Substitutions in a nanobody against a Thermus DUF433 protein

The target is a DUF433 domain-containing protein from Thermus, and the sequence used here may be just one domain of it.

Target sequence: MVLTERIPLVADEAGGLRVEGTRVYLEDLLDAYEGGLSPEEMVLAYPSLSLADVYAVLAWALRHPEEVAAYRERAKRAAQEAEERARVHFPKALLARLGRA

The binder is a 125-residue nanobody (VHH), which starts as: EVQLVESGGGLVQPGGSLRLSCAASGVDVDNYITGWFRQAPGKGREFVATHRTTDDGDRTNYADSVKGRFTISRDNAGNSVYLQMNSLRAEDTAVYYCLFIERDPYTGAPIGSYWGQGTQVTVSS

Predicted complex (target, then binder):
């Protein structure tokens, strides 16, 4: 018998993957992970996350390095496009203060 | 060097109260997201509470299991974080750890962390 569990990532309209039930994106967790934060530290930094979901997402990411790399390039491009639109409407410093949580 | 030292743990009866302290040195506590985790024997670590920075509105969040019973607070002058634990239950028995998360001042992204050594809380008749 093979145990299976759904990975708690859902796509938004632009194809960005966020942790289900939160506004935290996969790239946020990947950046924190590469910065050396543990799943526990990620939950403290993003308290809308559950620890189980963080572990599930990171485990999936470690097993799918090519898909993660492709996603990071798409997310980087999408973030640059969104920042360009927001710069027309909101100052960069304000966008930084709005943050991600 | 950043150091976090927890204190205030001990043995208490069910329904009792304890106040945990996390004294910081080498940093200013108001620059960090702060919080508490706990770990009972033979179990995984569990999030307890977090206190965000002043520029993030000093927001707090709690695990459902402790909401309404525990209160996190920050004392900038004393460079400390506290966890007031009321209406304690046997299930609250654990080692409690404080931790601080450093944020990038522009992006708000987490860029570093520090953990205390832990303090034992035992709730037993």

The site on the target is mostly helical, with A32, G35, E40, E41, V43, L44, A45 and L51 in helices and L37, Y46 and P47 in loops. Chemically, it is a nonpolar patch with two glutamates beside it. All structures and binding outcomes here are computational predictions, and none comes from an experiment. Numbering runs sequentially along each chain and follows no antibody scheme.

In the starting model, the nanobody's framework residues F37, R45, F47 and W115 meet target E40, E41, V43 and L44. Binder I33, T50, R52 and N61 cover the stretch from target L44 to P47, while CDR3 reaches target L37, E41, L44, A45 and Y46. Each step makes one or two substitutions in the running best and is compared with it.

1. D55G with L99V leaves the modelled interaction about the same. Binder position 55, in CDR2, has no steady target contact as either residue. In CDR3, L99 rests against target E41 and L44, and the shorter valine keeps only L44. This suggests that its contact with E41 is dispensable, although the two substitutions are not tested separately. The starting design remains the running best.

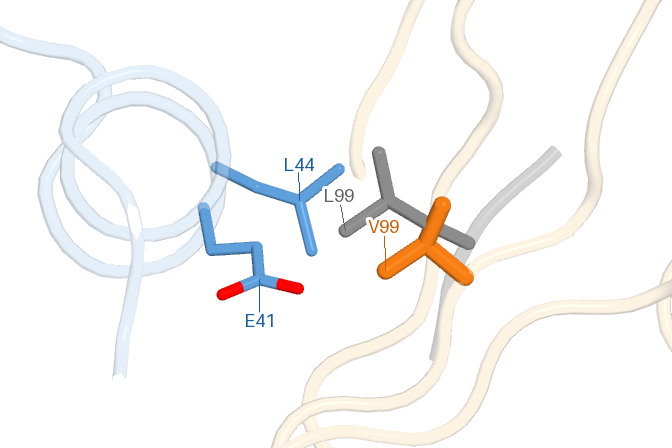
Binder L99V beside target E41 and L44, with the old side chain in gray, the new one in orange and target residues in blue. The close-ups each come from a single predicted structure, whose polar contacts are dashed; a bond that most other predictions lack is treated as absent in the text.

2. With L99F, the modelled interaction gets weaker. Leucine fits against target E41 and L44, whereas the phenylalanine variant cannot be placed reliably on the target. Both side chains are hydrophobic, so the likely trouble is the size and shape of a rigid ring. Leucine stays.

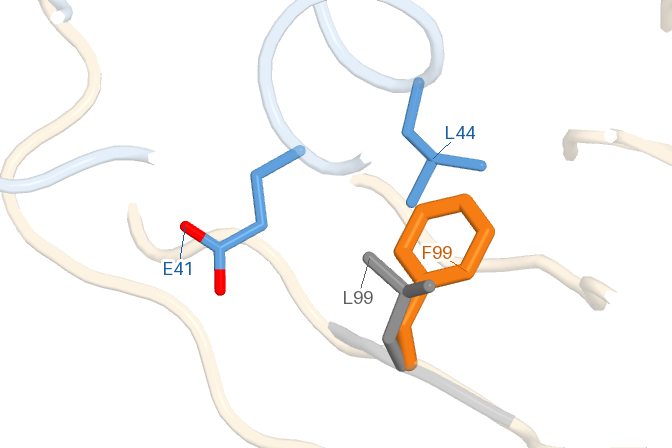
Binder L99F with target E41 and L44, the variant overlaid on the earlier design's pose.

3. The CDR2 pair T50Y and R52Y is computed to be unfavorable. Binder T50 lies against target L44 and P47, and R52 donates a hydrogen bond to the backbone of target A45. With the two tyrosines, no dependable binding pose emerges. Crowding at 50, loss of the bond at 52, or both could be responsible, and neither substitution is kept.

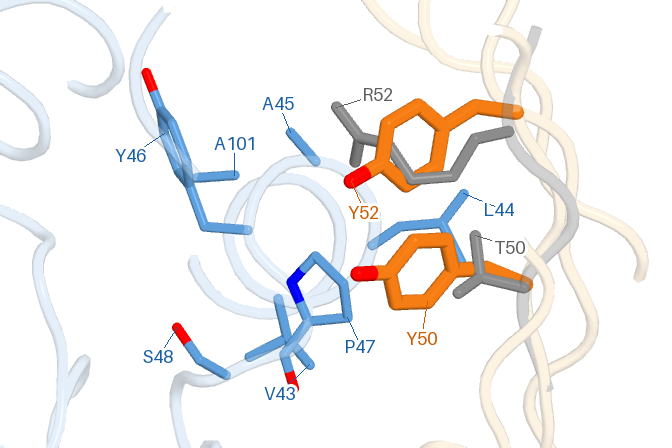
Binder T50Y and R52Y overlaid on the earlier design's pose, with target residues including L44, A45 and P47.

4. Y106H makes no appreciable difference to the modelled interaction. Neither tyrosine nor histidine holds a lasting contact with the target from this CDR3 position, which probably explains why a smaller, more polar ring is tolerated. The running best keeps Y106.

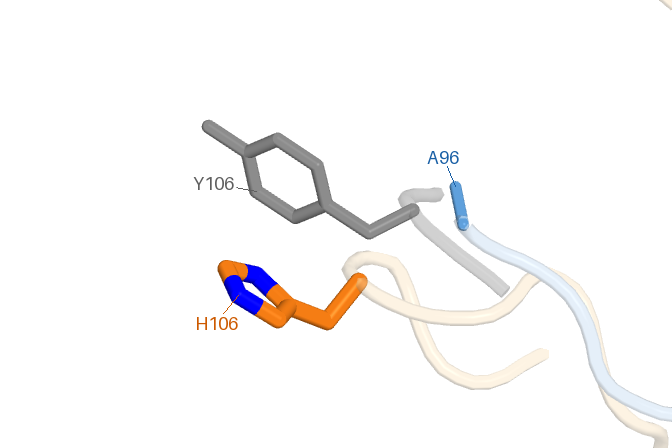
Binder Y106H, shown with target A96.

5. D55Y weakens the modelled interaction. The binder's aspartate has no steady partner on the target, yet the tyrosine variant has no reliable pose, so the contacts do not explain the result. Glycine is tolerated here in step 1, alongside L99V, which hints that added bulk matters more than lost charge. D55 stays.

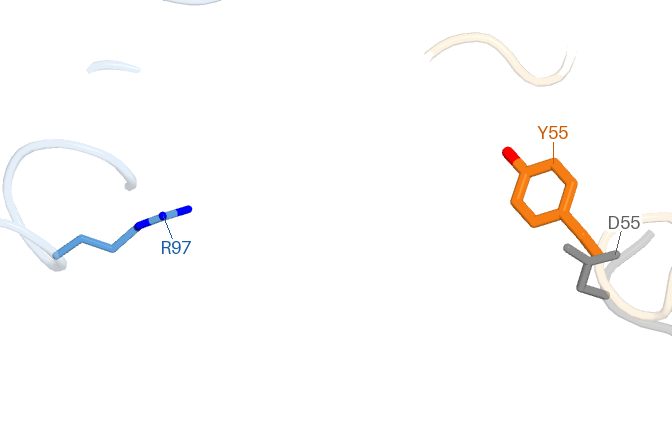
Binder D55Y, shown with target R97.

6. With S113A, the modelled interaction gets stronger. This CDR3 serine both touches target E41 and hydrogen-bonds to it, and alanine keeps the touch without the bond. A hydroxyl must shed water to enter an interface, and its new hydrogen bond does not always repay that cost. That may apply here, where binder W115 also donates a bond to E41. S113A is carried forward in the running best.

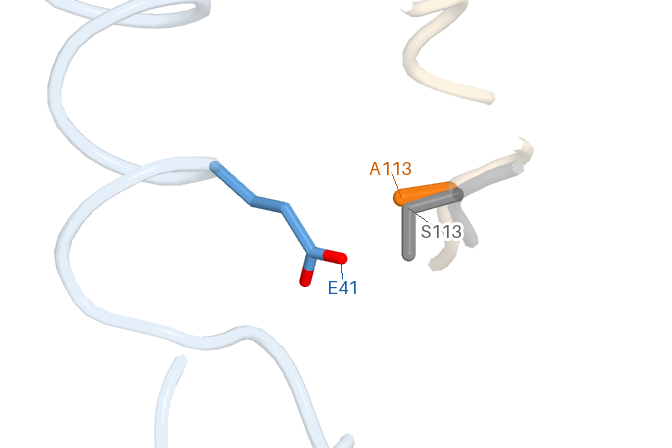
Binder S113A beside target E41.

7. T34V is computed to be unfavorable. This CDR1 position only grazes target L44, as threonine or as valine, so the contacts offer no explanation. The two side chains are nearly the same shape, and the hydroxyl may have a role within the nanobody itself. Threonine is retained.

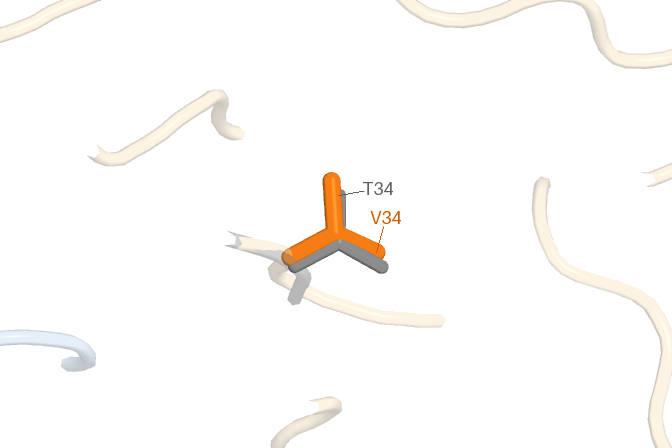
Binder T34V, with no target residue close enough to be drawn.

8. R52T makes the modelled interaction much weaker. The arginine reaches from CDR2 to hydrogen-bond with the backbone of target A45, and the threonine variant has no convincing pose. Threonine can donate a hydrogen bond too, but it is probably too short to span the gap. Losing this arginine may also account for some of the decline in step 3. R52 stays.

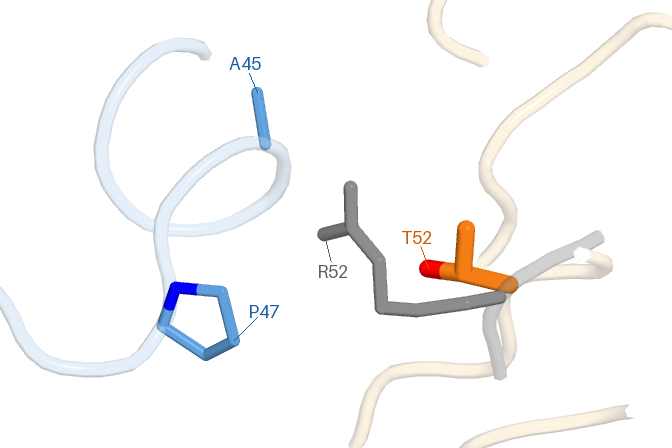
Binder R52T with target A45 and P47.

9. L99R is computed to be strongly unfavorable. The binder's leucine contacts target E41 and L44, while the placement of the arginine variant is uncertain. A positive charge near glutamates can look attractive, but a salt bridge needs the right geometry. Here the long, charged side chain probably disrupts the nonpolar packing around L44, and the substitution is dropped.

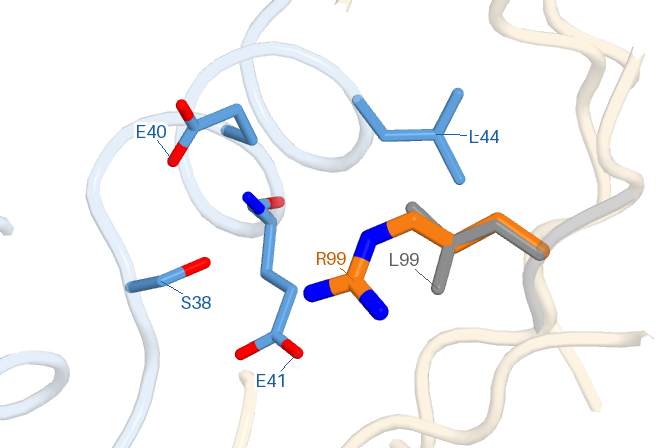
Binder L99R overlaid on the earlier design's pose, with target S38, E40, E41 and L44.

10. With I101N, the modelled interaction gets far weaker. Binder I101, in CDR3, shares target E41 and L44 with L99, and the asparagine variant cannot be positioned with confidence. Asparagine is not very different in size, so the likely cost is a polar amide set against the target's leucine. The running best is unchanged.

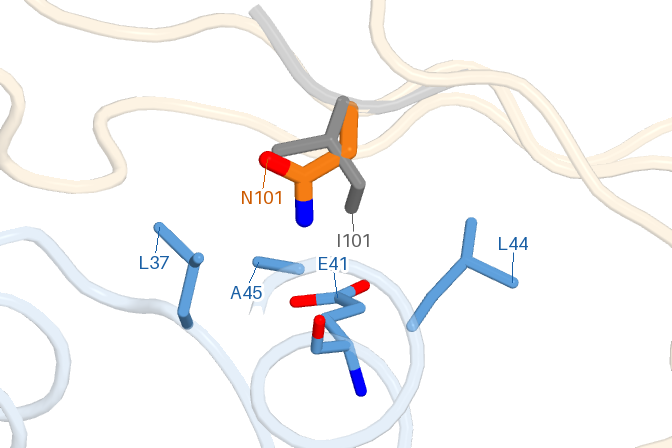
Binder I101N overlaid on the earlier design's pose, with target L37, E41, L44 and A45.

11. R103K and G112S together strengthen the modelled interaction. Both are in CDR3. Position 103 has no steady target contact before or after, and position 112 only brushes target L37 in either form, so the contacts do not account for the gain. Serine might restrain the loop more than glycine does, but neither substitution can be credited alone. Both join the running best.

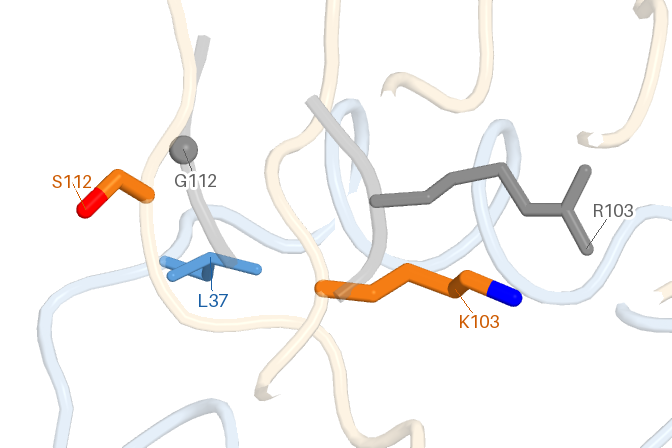
Binder R103K and G112S, shown with target L37.

12. I111V is computed to be roughly neutral. Isoleucine and valine alike make only glancing contact with target G35 and L37, so trimming one carbon from this CDR3 side chain presumably removes little useful surface. I111 stays.

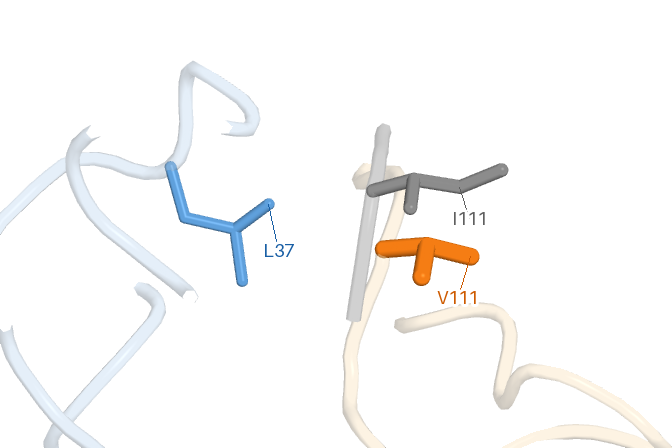
Binder I111V beside target L37.

13. After I101Y, the modelled interaction is about as strong as before. Tyrosine keeps the isoleucine's contacts with target E41 and L44 and adds a hydrogen bond to the backbone of E41. However, the nanobody sits in a different pose, so the bond is not simply an addition to the old interface. The ring seems to supply nonpolar surface that asparagine lacks, with no net gain, and the substitution is not kept.

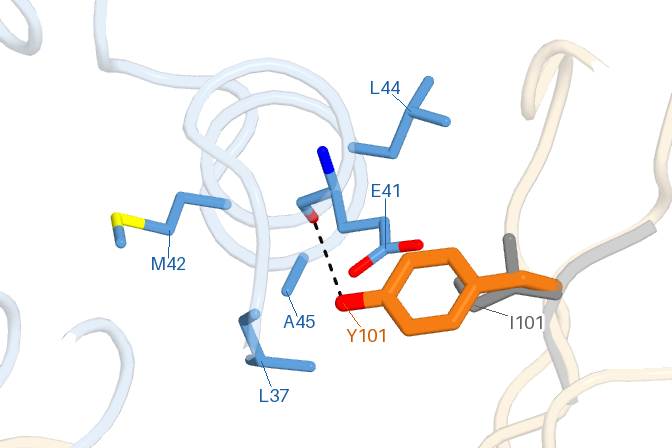
Binder I101Y with target L37, E41, M42, L44 and A45, the old binder overlaid on the new pose.

14. I101V is computed to be favorable. Like isoleucine, valine lies against target E41 and L44, so the partners alone do not explain the difference. It keeps the branched, nonpolar character with one carbon fewer, and may settle more comfortably against them. Taken with asparagine and tyrosine, this suggests that the position needs nonpolar surface but gains nothing from extra size. V101 enters the running best.

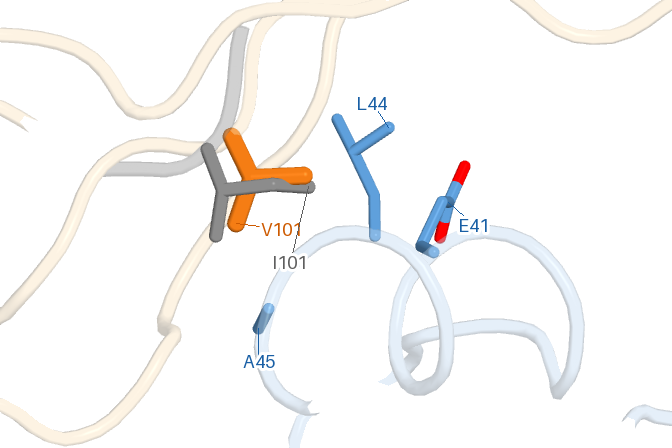
Binder I101V with target E41, L44 and A45.

15. T50I leaves the strength of the modelled interaction essentially unchanged. In the running best, binder T50 touches target L44 and P47 and by now also hydrogen-bonds to the backbone of L44. Isoleucine has no hydroxyl for that bond, and it contacts target L37 instead, in a different pose. The tie therefore does not show that the two residues are interchangeable in the same arrangement. T50 stays.

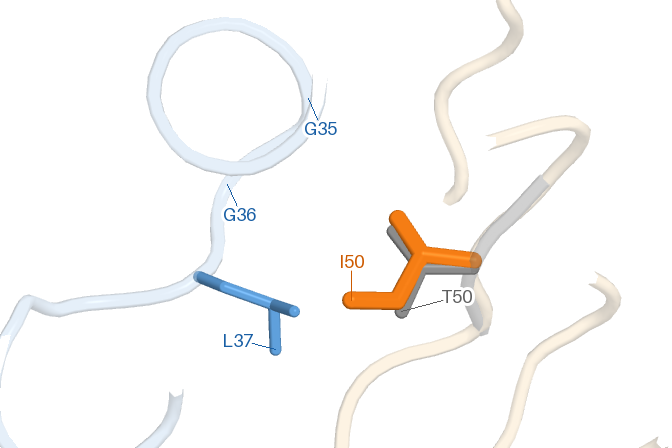
Binder T50I with target G35, G36 and L37, the old binder overlaid on the new pose.

16. With A113D, the modelled interaction gets much weaker. The binder's alanine sits directly against target E41, and the aspartate variant has no trustworthy pose. Repulsion between two carboxylates, plus the cost of stripping water from them, is the likely cause. That fits the predicted order at this position: alanine, then serine, then aspartate. Alanine is retained.

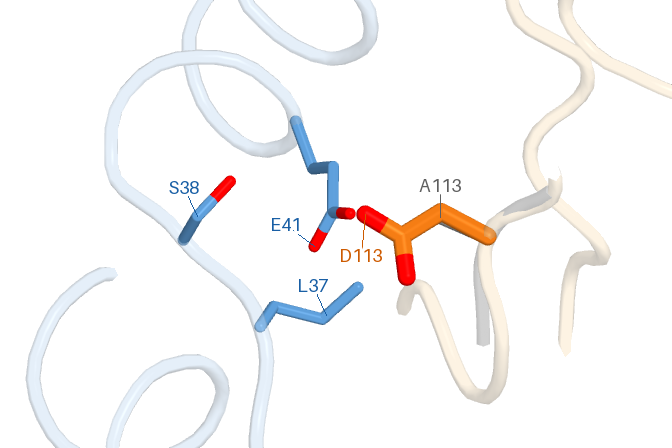
Binder A113D overlaid on the earlier design's pose, with target L37, S38 and E41.

The best design overall carries I101V, R103K, G112S and S113A: EVQLVESGGGLVQPGGSLRLSCAASGVDVDNYITGWFRQAPGKGREFVATHRTTDDGDRTNYADSVKGRFTISRDNAGNSVYLQMNSLRAEDTAVYYCLFVEKDPYTGAPISAYWGQGTQVTVSS

Its modelled interaction is far stronger than that of the starting design, although confidence in the predicted interface is only moderate.

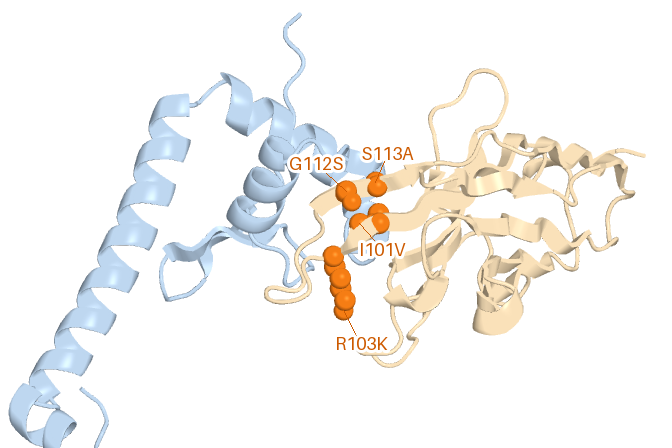
The whole final complex, with the target in pale blue, the binder in pale orange and the side chains that differ from the start as orange spheres.

The predictions favor a binder that surrounds target L44 and the side chain of E41 with compact nonpolar residues. In CDR3, that means leucine at 99 (valine appears tolerable), valine at 101 and alanine at 113. In CDR2, they favor arginine at 52, reaching the backbone of target A45, while threonine at 50 bonds to the backbone of L44 in the final pose. Binder K103 and S112 are favored as a pair, for reasons the contacts leave open.

The rest of the modelled interface comes from binder positions that are never varied, so their preferences are untested. F37 and F47 cover target V43 and L44, R45 meets E40, and W115 hydrogen-bonds to E41. Binder I33, N61 and P110 extend the contact across target A45, Y46, P47 and L37.

The predictions disfavor a negative charge at binder position 113, arginine or phenylalanine at 99, a polar amide at 101, a short side chain at 52, and tyrosines at 50 and 52 together. They also disfavor T34V and D55Y, so a position with little target contact is not automatically free to change. At this site, they tend to reward a close nonpolar fit over added bulk or charge.